The target is a winged helix-turn-helix domain-containing protein from Gemmiger, possibly a single domain of it.

Target sequence: MLPTQTECPLQYADIELWPDGRTLQHGVPVALSPTERALLAAFILQAGRALSRRQLLAQVWGVAGGLRTRTVDIHVNHLRRKLGPGLRLVTVFGVGYRLEREG

Starting antibody Fv, numbered sequentially along each chain: VH: QVQLQQSGPGLVKPSQTLSLTCGISGDSVSSSSAIWNWLRQSPSRGLEWLGRTFYFDNWLNDYAVSMKSRITINPDTSRNQFSLQLNSVTPEDTAVYYCARQGLDDDDDYFEGMVVWGRGTLVTVSS VL: QSVLTQPPSASGTPGQRVTISCSGSSSNIGSTNVNWYQQVPGKPPKLLIYYNNQRPSGVSDRFSGSKSGTSASLAISGLQSEDEADYYCEAKYFYTFSKVFGGGTKLTVL

Predicted structure:
């Protein structure tokens, strides 16, 4: 469910990502950089879909894939560390990353 | 040089479907260096982004939240074009519609910004 | 109602420097990149600045862009009569794929 552009959070498990940039887990603030919260949003919006590093670079960074794919890996690792195993963000070997659908 | 050729009717009745096509020369709709966008411009709402389609390893479509219940953008690789369909139009959908290529031909590191634009198609929605 | 706020007009004399502001929020400019477009009446927009401060080939170095916090700015140095046009900023929301434009600024060269 996508809110109007300004009003409802994106939700995944115990994580809330608010339009003003606040990220809460169990109601407790988690500090994410602007790029980290944009990457998290891209995964929540496309939960269940495997996304290549090129696709994520285009959607989140607005850049071509060939020289900067390590940047995606670094930020995925940051999200995994900051939000823990409740963020079921899996590596799909040979393809990219997928946020598993809840349930 | 990449060029975009827009086609489609200029008059559509309320409640019908607006359909436009953007032909591409000098590039492929499946290019790994390009993202293909539809936009519109009206005096009352200014410039609006509607959505995009692109082929980075697989096809992706992204749509404006406000449009996503009514909009479809389809690539057609055999004709090297991409289309816009907007369902259930009202007079508020009257605008100049543009197709545009996002991405720079000589700078593959930056996919930001719409560099090549079609000439625009005025679509009037009126009884 | 544009969420990116630009002054509706700006003016300058030939040779001067003019800046055009674009104000947004942490949801858009504060979290994403800003592009700028020039539009001469009767023509489609022309990309002027992308990725906050980059110029495409063929755009004069008299044009420069910057971003700070939730605001962006386009600067035009050495103002010329052909710079008379409408100027639009563009960003996106970080939590959707929607791009948004400012309402535009009509630049008049006096």
């Amino acid at each position: 469910m996508l809110p109007t552009q300004t009003e409802c959070p994106l939700q995944y498990a115990d994580i809330e990502l608010w339009p003003d940039g606040r990220t809460l887990q169990h109601g407790v603030p988690v500090a994410l950089s602007p790029t980290e919260r944009a990457l998290l949003a891209a995964f929540i919006l496309q939960a269940g879909r495997a996304l290549s590093r090129r696709q994520l670079l285009a959607q989140v960074w607005g850049v071509a894939g060939g020289l900067r794919t390590r940047t995606v890996d670094i930020h995925v690792n940051h999200l995994r560390r900051k939000l823990g195993p409740g963020l079921r963000l899996v590596t799909v070997f040979g393809v990219g990353y997928r946020l598993e659908r809840e349930g | 040089q990449v060029q975009l050729q827009q086609s489609g009717p200029g008059l559509v009745k309320p409640s019908q479907t607006l359909s436009l096509t953007c032909g591409i020369s000098g590039d492929s709709v499946s290019s790994s260096s390009a993202i293909w966008n539809w936009l519109r411009q009206s005096p009352s709402r200014g410039l609006e982004w509607l959505g995009r389609t692109f082929y980075f390893d697989n096809w992706l479509n992204d749509y404006a939240v406000s449009m996503k219940s009514r909009i479809t953008i389809n690539p057609d690789t055999s004709r090297n074009q991409f289309s816009l369909q907007l369902n259930s139009v009202t007079p508020e959908d009257t605008a100049v519609y543009y197709c545009a290529r996002q991405g720079l031909d000589d700078d593959d590191d930056y996919f930001e910004g719409m560099v090549v634009w079609g000439r625009g198609t005025l679509v009037t929605v009126s009884s | 109602q544009s969420v990116l706020t630009q002054p509706p007009s700006a003016s300058g004399t030939p040779g001067q420097r003019v800046t055009i502001s674009c104000s947004g929020s942490s949801s858009n400019i504060g979290s994403t990149n800003v592009n700028w477009y020039q539009q001469v009446p009767g023509k489609p927009p022309k990309l002027l600045i992308y990725y906050n401060n980059q110029r495409p080939s063929g755009v004069s170095d008299r044009f420069s862009g910057s971003k700070s916090g939730t605001s962006a700015s386009l600067a035009i140095s050495g103002l010329q009569s052909e710079d008379e046009a409408d100027y639009y900023c563009e960003a996106k929301y970080f939590y959707t794929f929607s791009k948004v434009f400012g309402g535009g600024t009509k630049l008049t060269v006096l």

All structures and binding outcomes described here were predicted by computation, and none was measured in an assay.

## Mutant 1

The first mutant combined heavy Y110Q with light S31R/S98T. Heavy Y110 had rested against target V63, light S31 had hydrogen-bonded to target R37, and light S98 had no lasting contact. The result was a large predicted loss against the starting design, which remained the baseline. No reliable pose emerged, though an arginine facing target R37 may have caused charge repulsion.

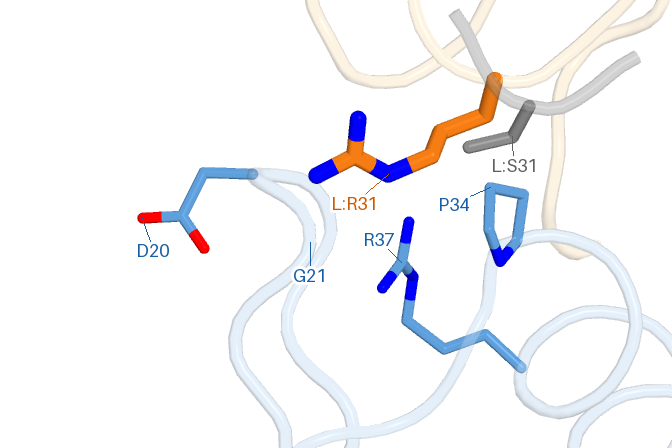
Light S31R near target D20, P34 and R37, with the old side chain gray, the new one orange and target residues blue. Only one of the repeated predictions is pictured each time, with dashes for its possible hydrogen bonds; a bond that most other predictions lack is treated as absent in the text.

## Mutant 2

Heavy D109F/F111M was joined by light Y95H. Heavy D109 and F111 in CDR-H3 had formed main-chain hydrogen bonds with target A64 and G62, respectively; F111 also lay against target V63 and A64, and light Y95 against target P19. The mutant was predicted to impair binding severely. All these contacts survived, and heavy M111 added packing on target G62, so the contacts left the loss unexplained.

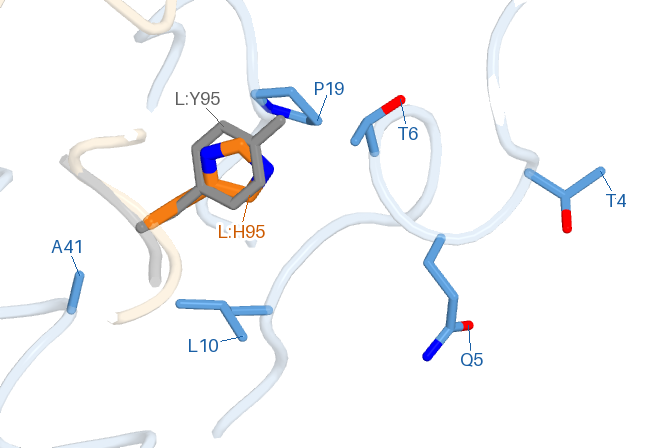
Light Y95H beside target T6, L10 and P19.

## Mutant 3

Heavy D57Q was tested with light Y93M/V100I. Of these residues, only heavy D57 had steadily engaged the target, through a hydrogen bond and packing at S52 and a salt bridge to R54. The mutant was far inferior by the score. Its placement was uncertain, but neutral glutamine cannot form that salt bridge, which may have contributed.

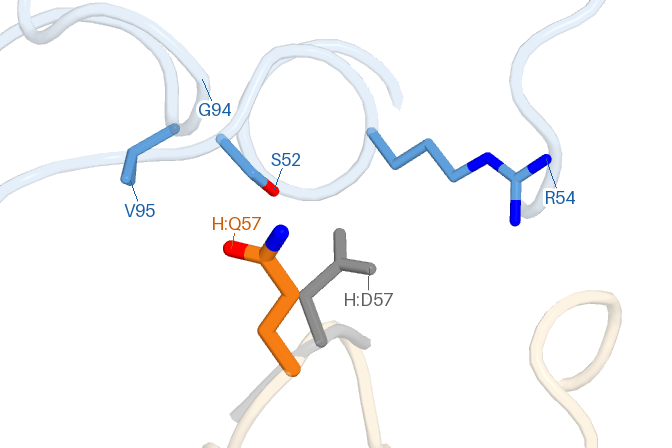
Heavy D57Q near target S52 and R54.

## Mutant 4

Heavy F56V accompanied light N33G/K92D. Heavy F56 had covered target R54 and A58, with its backbone bonded to target Q55. Light N33 had grazed target W61, and light K92 had hydrogen-bonded to the target Q59 backbone.

A predicted loss followed. The antibody shifted, heavy V56 kept only target R54, and both new light residues lacked steady contact. Shorter side chains probably gave up more than was recovered elsewhere, such as heavy L104 meeting target A64.

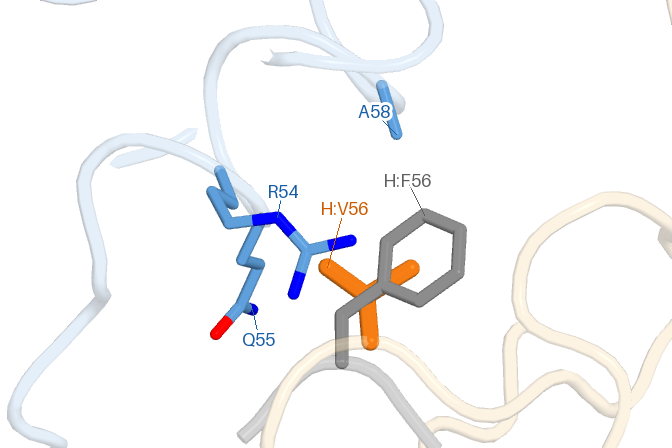
Heavy F56V beside target R54, Q55 and A58.

## Mutant 5

Next came heavy W59Q/L60T with light F97N. The heavy W59 backbone had bonded to target R49, and heavy L60 had leaned on target R49 and Q55. Light F97 had lain across target A42, L45, Q46 and Q59. Binding was predicted to be greatly impaired, and no dependable pose was found. A small polar asparagine was probably ill suited to that partly hydrophobic helical surface, although its effect was not isolated.

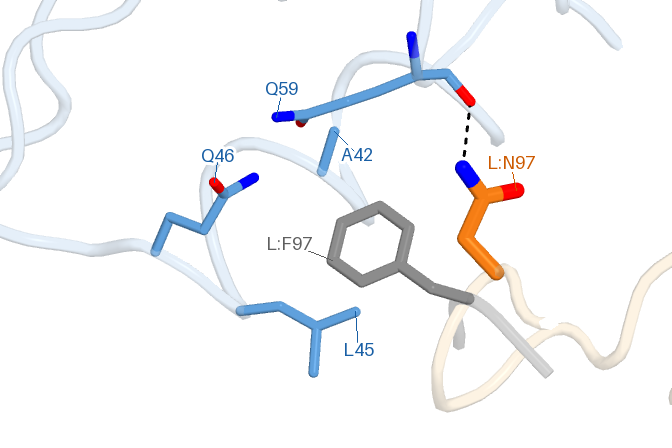
Light F97N facing target A42, L45, Q46 and Q59.

## Mutant 6

Heavy R52Y/D109M was paired with light Y95M. Heavy R52 had only brushed target Q59, heavy D109 had shared a main-chain hydrogen bond with target A64, and light Y95 had met target P19. The predicted loss was large. The model could not place the antibody with confidence, leaving the cause open.

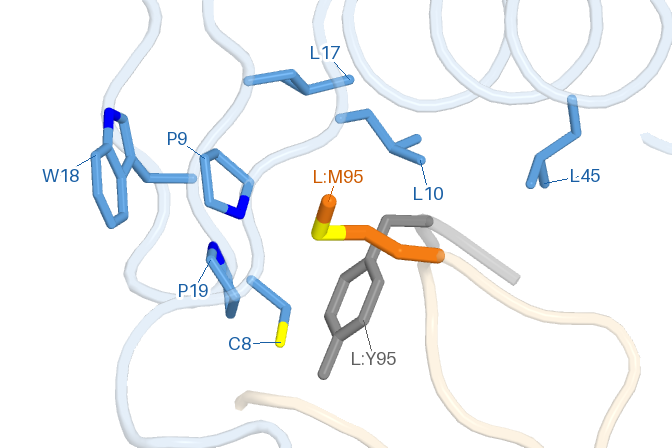
Light Y95M near target L10, L17 and P19.

## Mutant 7

Heavy W59E/D105Y was combined with light F94W. Heavy W59 had bound target R49 through its backbone, while heavy D105 had no regular partner. Light F94 had nestled among target L17, P19, G21, R37 and A38.

The mutant was predicted to improve binding and became the baseline, with all three substitutions carried forward. Light W94 kept that packing and added a hydrogen bond to the target P19 backbone, which an indole NH can donate and a phenyl ring cannot. Heavy E59 retained the backbone bond, and heavy Y105 made no steady contact. Heavy F54 and N58 gained target Q59 and Q55, respectively, and light F97 reached target V60, while heavy D57 loosened from target S52. The tryptophan was a plausible contributor, but could not be credited alone.

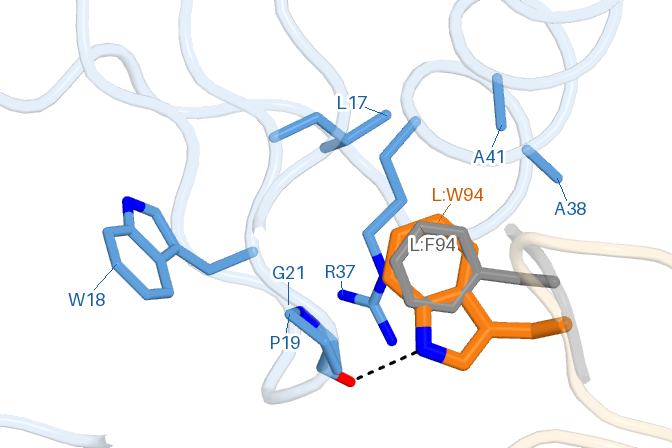
Light F94W among target L17, P19, G21, R37 and A38.

## Mutant 8

Light W94F/Y95F changed neighboring CDR-L3 residues. Both had packed against target P19, and light W94 had also bonded to its backbone. Against the new baseline, the mutant was far inferior by the score. Light F94 lost both interactions with target P19, while light F95 spread over target E7, P9, L10, W18 and P19. Wider packing apparently did not compensate for removing the indole NH and the phenolic hydroxyl together.

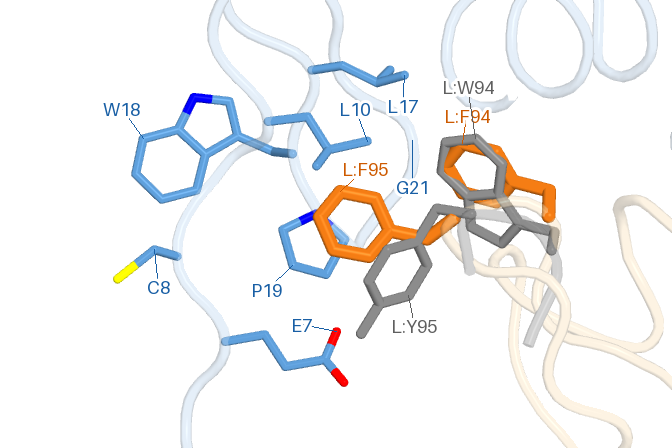
Light W94F/Y95F near target E7, L10, W18 and P19.

## Mutant 9

Heavy F56E/L104M replaced a ring lying on target R54, Q55 and A58 and a leucine with no persistent contact. It brought a large predicted loss. Heavy E56 hydrogen-bonded to target S52 and still touched R54, but left Q55 and A58; heavy M104 remained unengaged. This helical face seemed to prefer nonpolar coverage to an acid, despite its arginine.

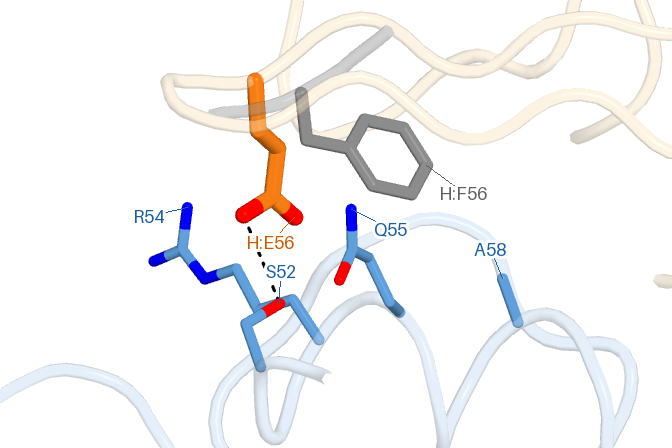
Heavy F56E beside target S52, R54, Q55 and A58.

## Mutant 10

Heavy F56Y/L60Y altered CDR-H2, where F56 had covered target R54, Q55 and A58, and L60 had fitted against target Q46, L51 and Q55. The pair was predicted to impair binding sharply. In a shifted pose, heavy Y56 retained only target R54 and heavy Y60 only target Q55, while heavy N58 and E59 lost hydrogen bonds. The added bulk or polarity may have unseated the loop.

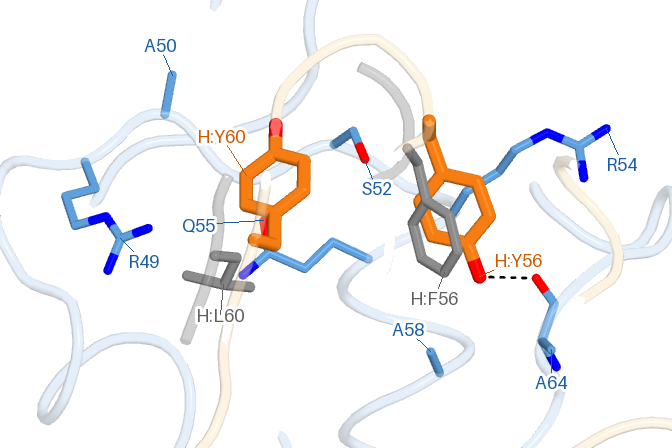
Heavy L60Y/F56Y near target R49, R54, Q55 and A58.

## Mutant 11

In heavy D57Y/L60Q/L104Y, D57 had been in marginal contact with target S52, L60 had packed against target Q46, L51 and Q55, and L104 had no steady partner. By the score, the mutant was much inferior. It yielded no trustworthy pose, so the loss of an acid near target R54 and of a nonpolar side chain at target L51 were only possible explanations.

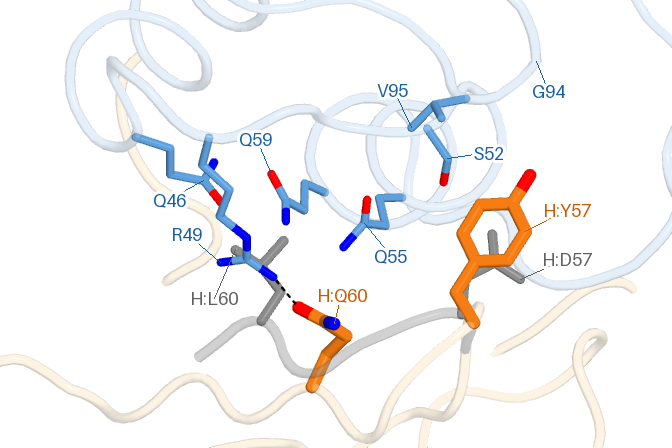
Heavy L60Q/D57Y near target Q46, S52 and Q55.

## Mutant 12

Heavy L60M and light F97L kept both positions hydrophobic. Heavy L60 had touched target Q46, L51 and Q55, and light F97 had spanned target A42, L45, Q59 and V60. The outcome was a predicted loss. Heavy M60 traded target Q46 and L51 for R49, while light L97 no longer reached target L45 or V60. Shape therefore appeared to matter as well as hydrophobicity.

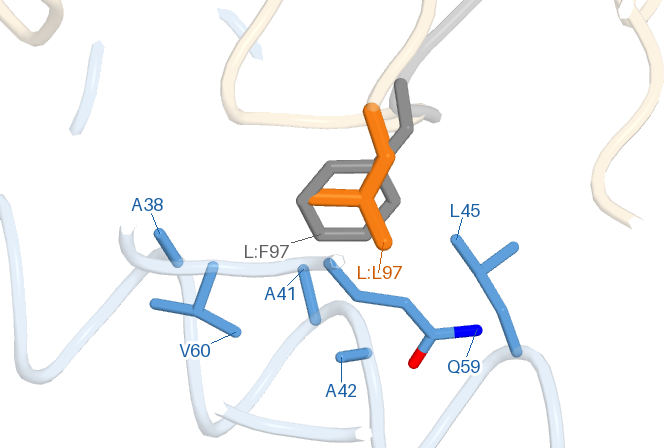
Light F97L facing target A42, L45, Q59 and V60.

## Mutant 13

Heavy S32P was made with light Y95D. The serine, in CDR-H1, had skimmed target R54 and A64, and the tyrosine had rested on target P19. Binding was predicted to be strongly impaired, with no convincing pose. Aspartate offers little surface for packing on a proline, although the new heavy P32 could also have distorted its loop.

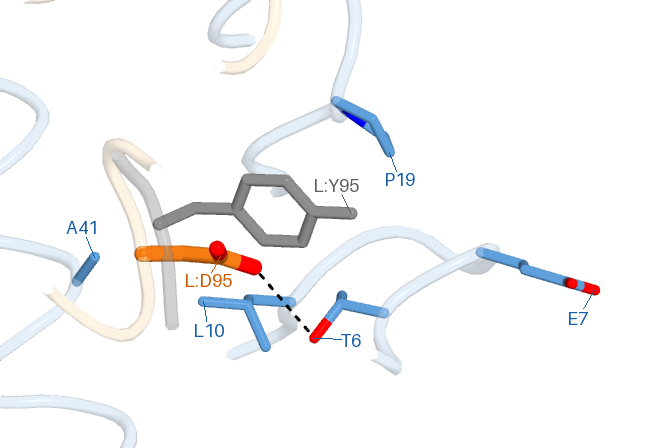
Light Y95D near target E7, L10 and P19.

## Mutant 14

Heavy L104F/E112S changed CDR-H3, where L104 had lacked a stable contact and E112 had just reached target G62. The mutant was inferior by the score. Heavy F104 now lay against target V63 and A64, and heavy S112 disengaged. Elsewhere, heavy F54 lost target Q59, light F97 exchanged target V60 for Q46, and light S27 lost a bond to the target P19 backbone. The new packing may have come at the expense of established contacts.

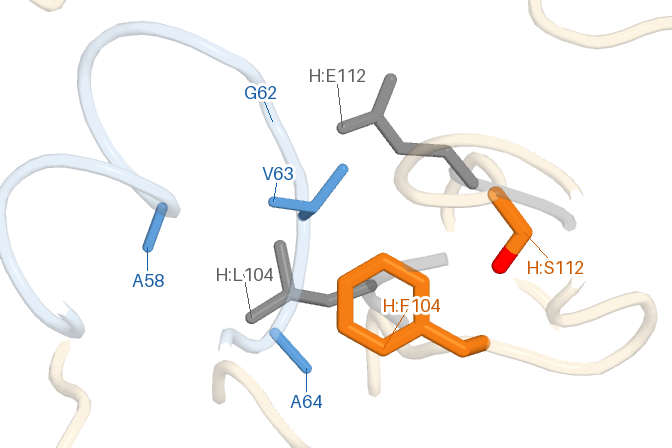
Heavy L104F/E112S beside target G62, V63 and A64.

## Mutant 15

Heavy F54M/E59D replaced a ring packed against target A58 and Q59 and a glutamate whose backbone bonded to target R49. The predicted loss was substantial. Heavy D59 preserved that bond, but heavy M54 kept only target Q59. Heavy F56 also left target A58, and heavy N58 lost its hydrogen bond to target Q55, suggesting that the ring had helped to seat its neighbors.

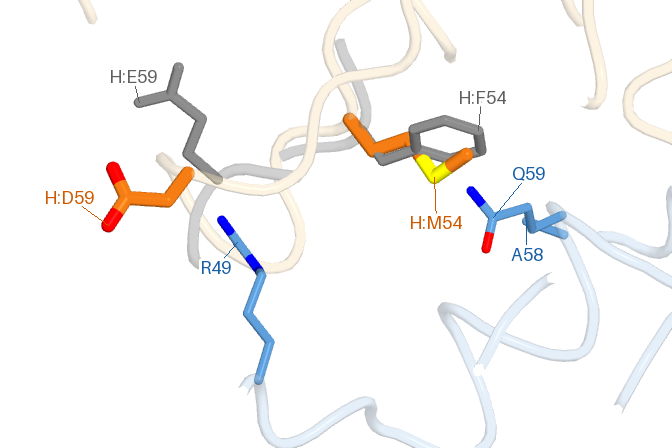
Heavy F54M/E59D near target R49, A58 and Q59.

## Mutant 16

Heavy G103P/D108E changed two CDR-H3 residues, neither of which had touched the target consistently. The pair produced a predicted gain and was carried forward as the baseline.

Heavy P103 still made no steady contact, and heavy E108 merely grazed target G62 and V63. However, heavy Y110 gained packing and a main-chain hydrogen bond with target W61. Light S27 swapped its bond to target P19 for packing, and light W94 left target G21. Proline restricts a backbone that glycine leaves flexible, so the benefit may have come from reshaping the loop, though the two substitutions were not separated.

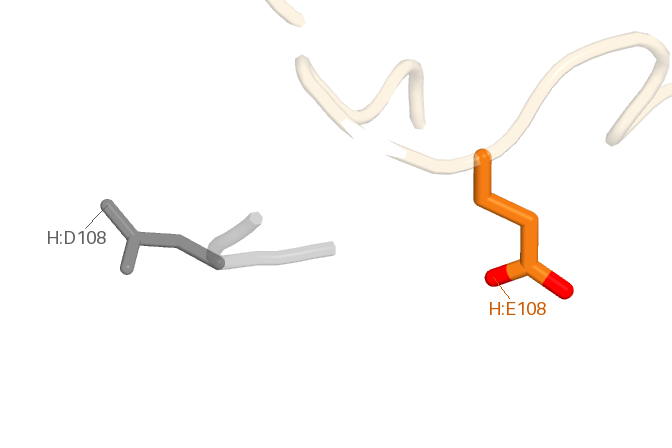
Heavy D108E, with the old binder laid onto the new pose and no target residue close enough to be drawn.

## Mutant 17

Heavy Y105F was paired with light Y95V. In this baseline, heavy Y105 shared a main-chain hydrogen bond with target A64, while light Y95 packed against target P19 and bonded to the target T6 backbone. The mutant was predicted to impair binding greatly. Heavy F105 kept its bond. Light V95 touched target L10 and P19 but, lacking the tyrosine's reach and hydroxyl, lost target T6, the more evident candidate for the cause.

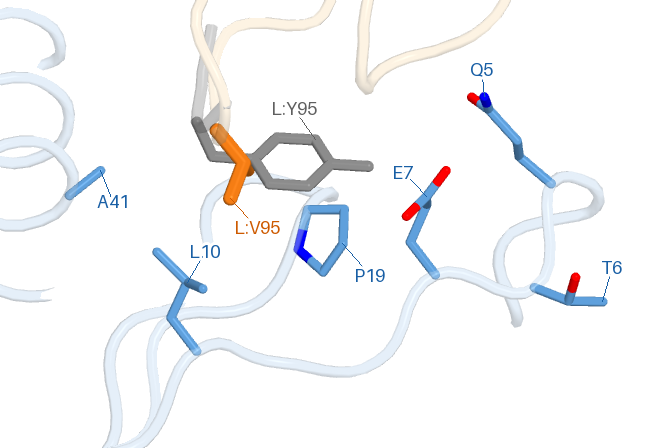
Light Y95V near target T6, L10 and P19.

## What the predictions favor

Mutant 16 was the best design overall. It carried heavy W59E/G103P/D105Y/D108E and light F94W, and showed a large predicted gain over the start, with a confidently modelled interface.

Final sequence: VH: QVQLQQSGPGLVKPSQTLSLTCGISGDSVSSSSAIWNWLRQSPSRGLEWLGRTFYFDNELNDYAVSMKSRITINPDTSRNQFSLQLNSVTPEDTAVYYCARQPLYDDEDYFEGMVVWGRGTLVTVSS VL: QSVLTQPPSASGTPGQRVTISCSGSSSNIGSTNVNWYQQVPGKPPKLLIYYNNQRPSGVSDRFSGSKSGTSASLAISGLQSEDEADYYCEAKYWYTFSKVFGGGTKLTVL

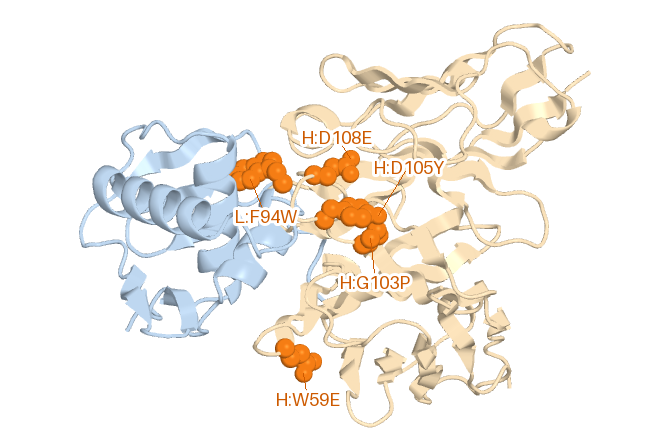
The whole final complex, with the target pale blue, the binder pale orange and side chains that differ from the start as orange spheres.

The predictions favored aromatic residues in CDR-L3: light W94 to cover target L17, P19, R37 and A38 while donating a hydrogen bond, light Y95 to span target P19 and T6, and light F97 for the patch around target A42, L45 and V60. In CDR-H2, they favored heavy F54 and F56 over target Q55 and A58, and heavy L60 against target L51. Polar support came from heavy D57, N58 and D62 and light S31, hydrogen-bonded to target S52, Q55, Q59 and R37, respectively.

Along the target's W61 to R68 stretch, the favored CDR-H3, containing heavy P103, offered main-chain bonds from Y105 and Y110, nonpolar packing from L104, and a salt bridge from D109 to target R68.

The predictions disfavored shrinking those aromatic side chains or making them more polar, and replacing heavy D57 or L60. Every mutant that altered light Y95 showed a large predicted loss, even when its packing widened. Since substitutions were always tested in groups, these preferences remain inferences about individual positions.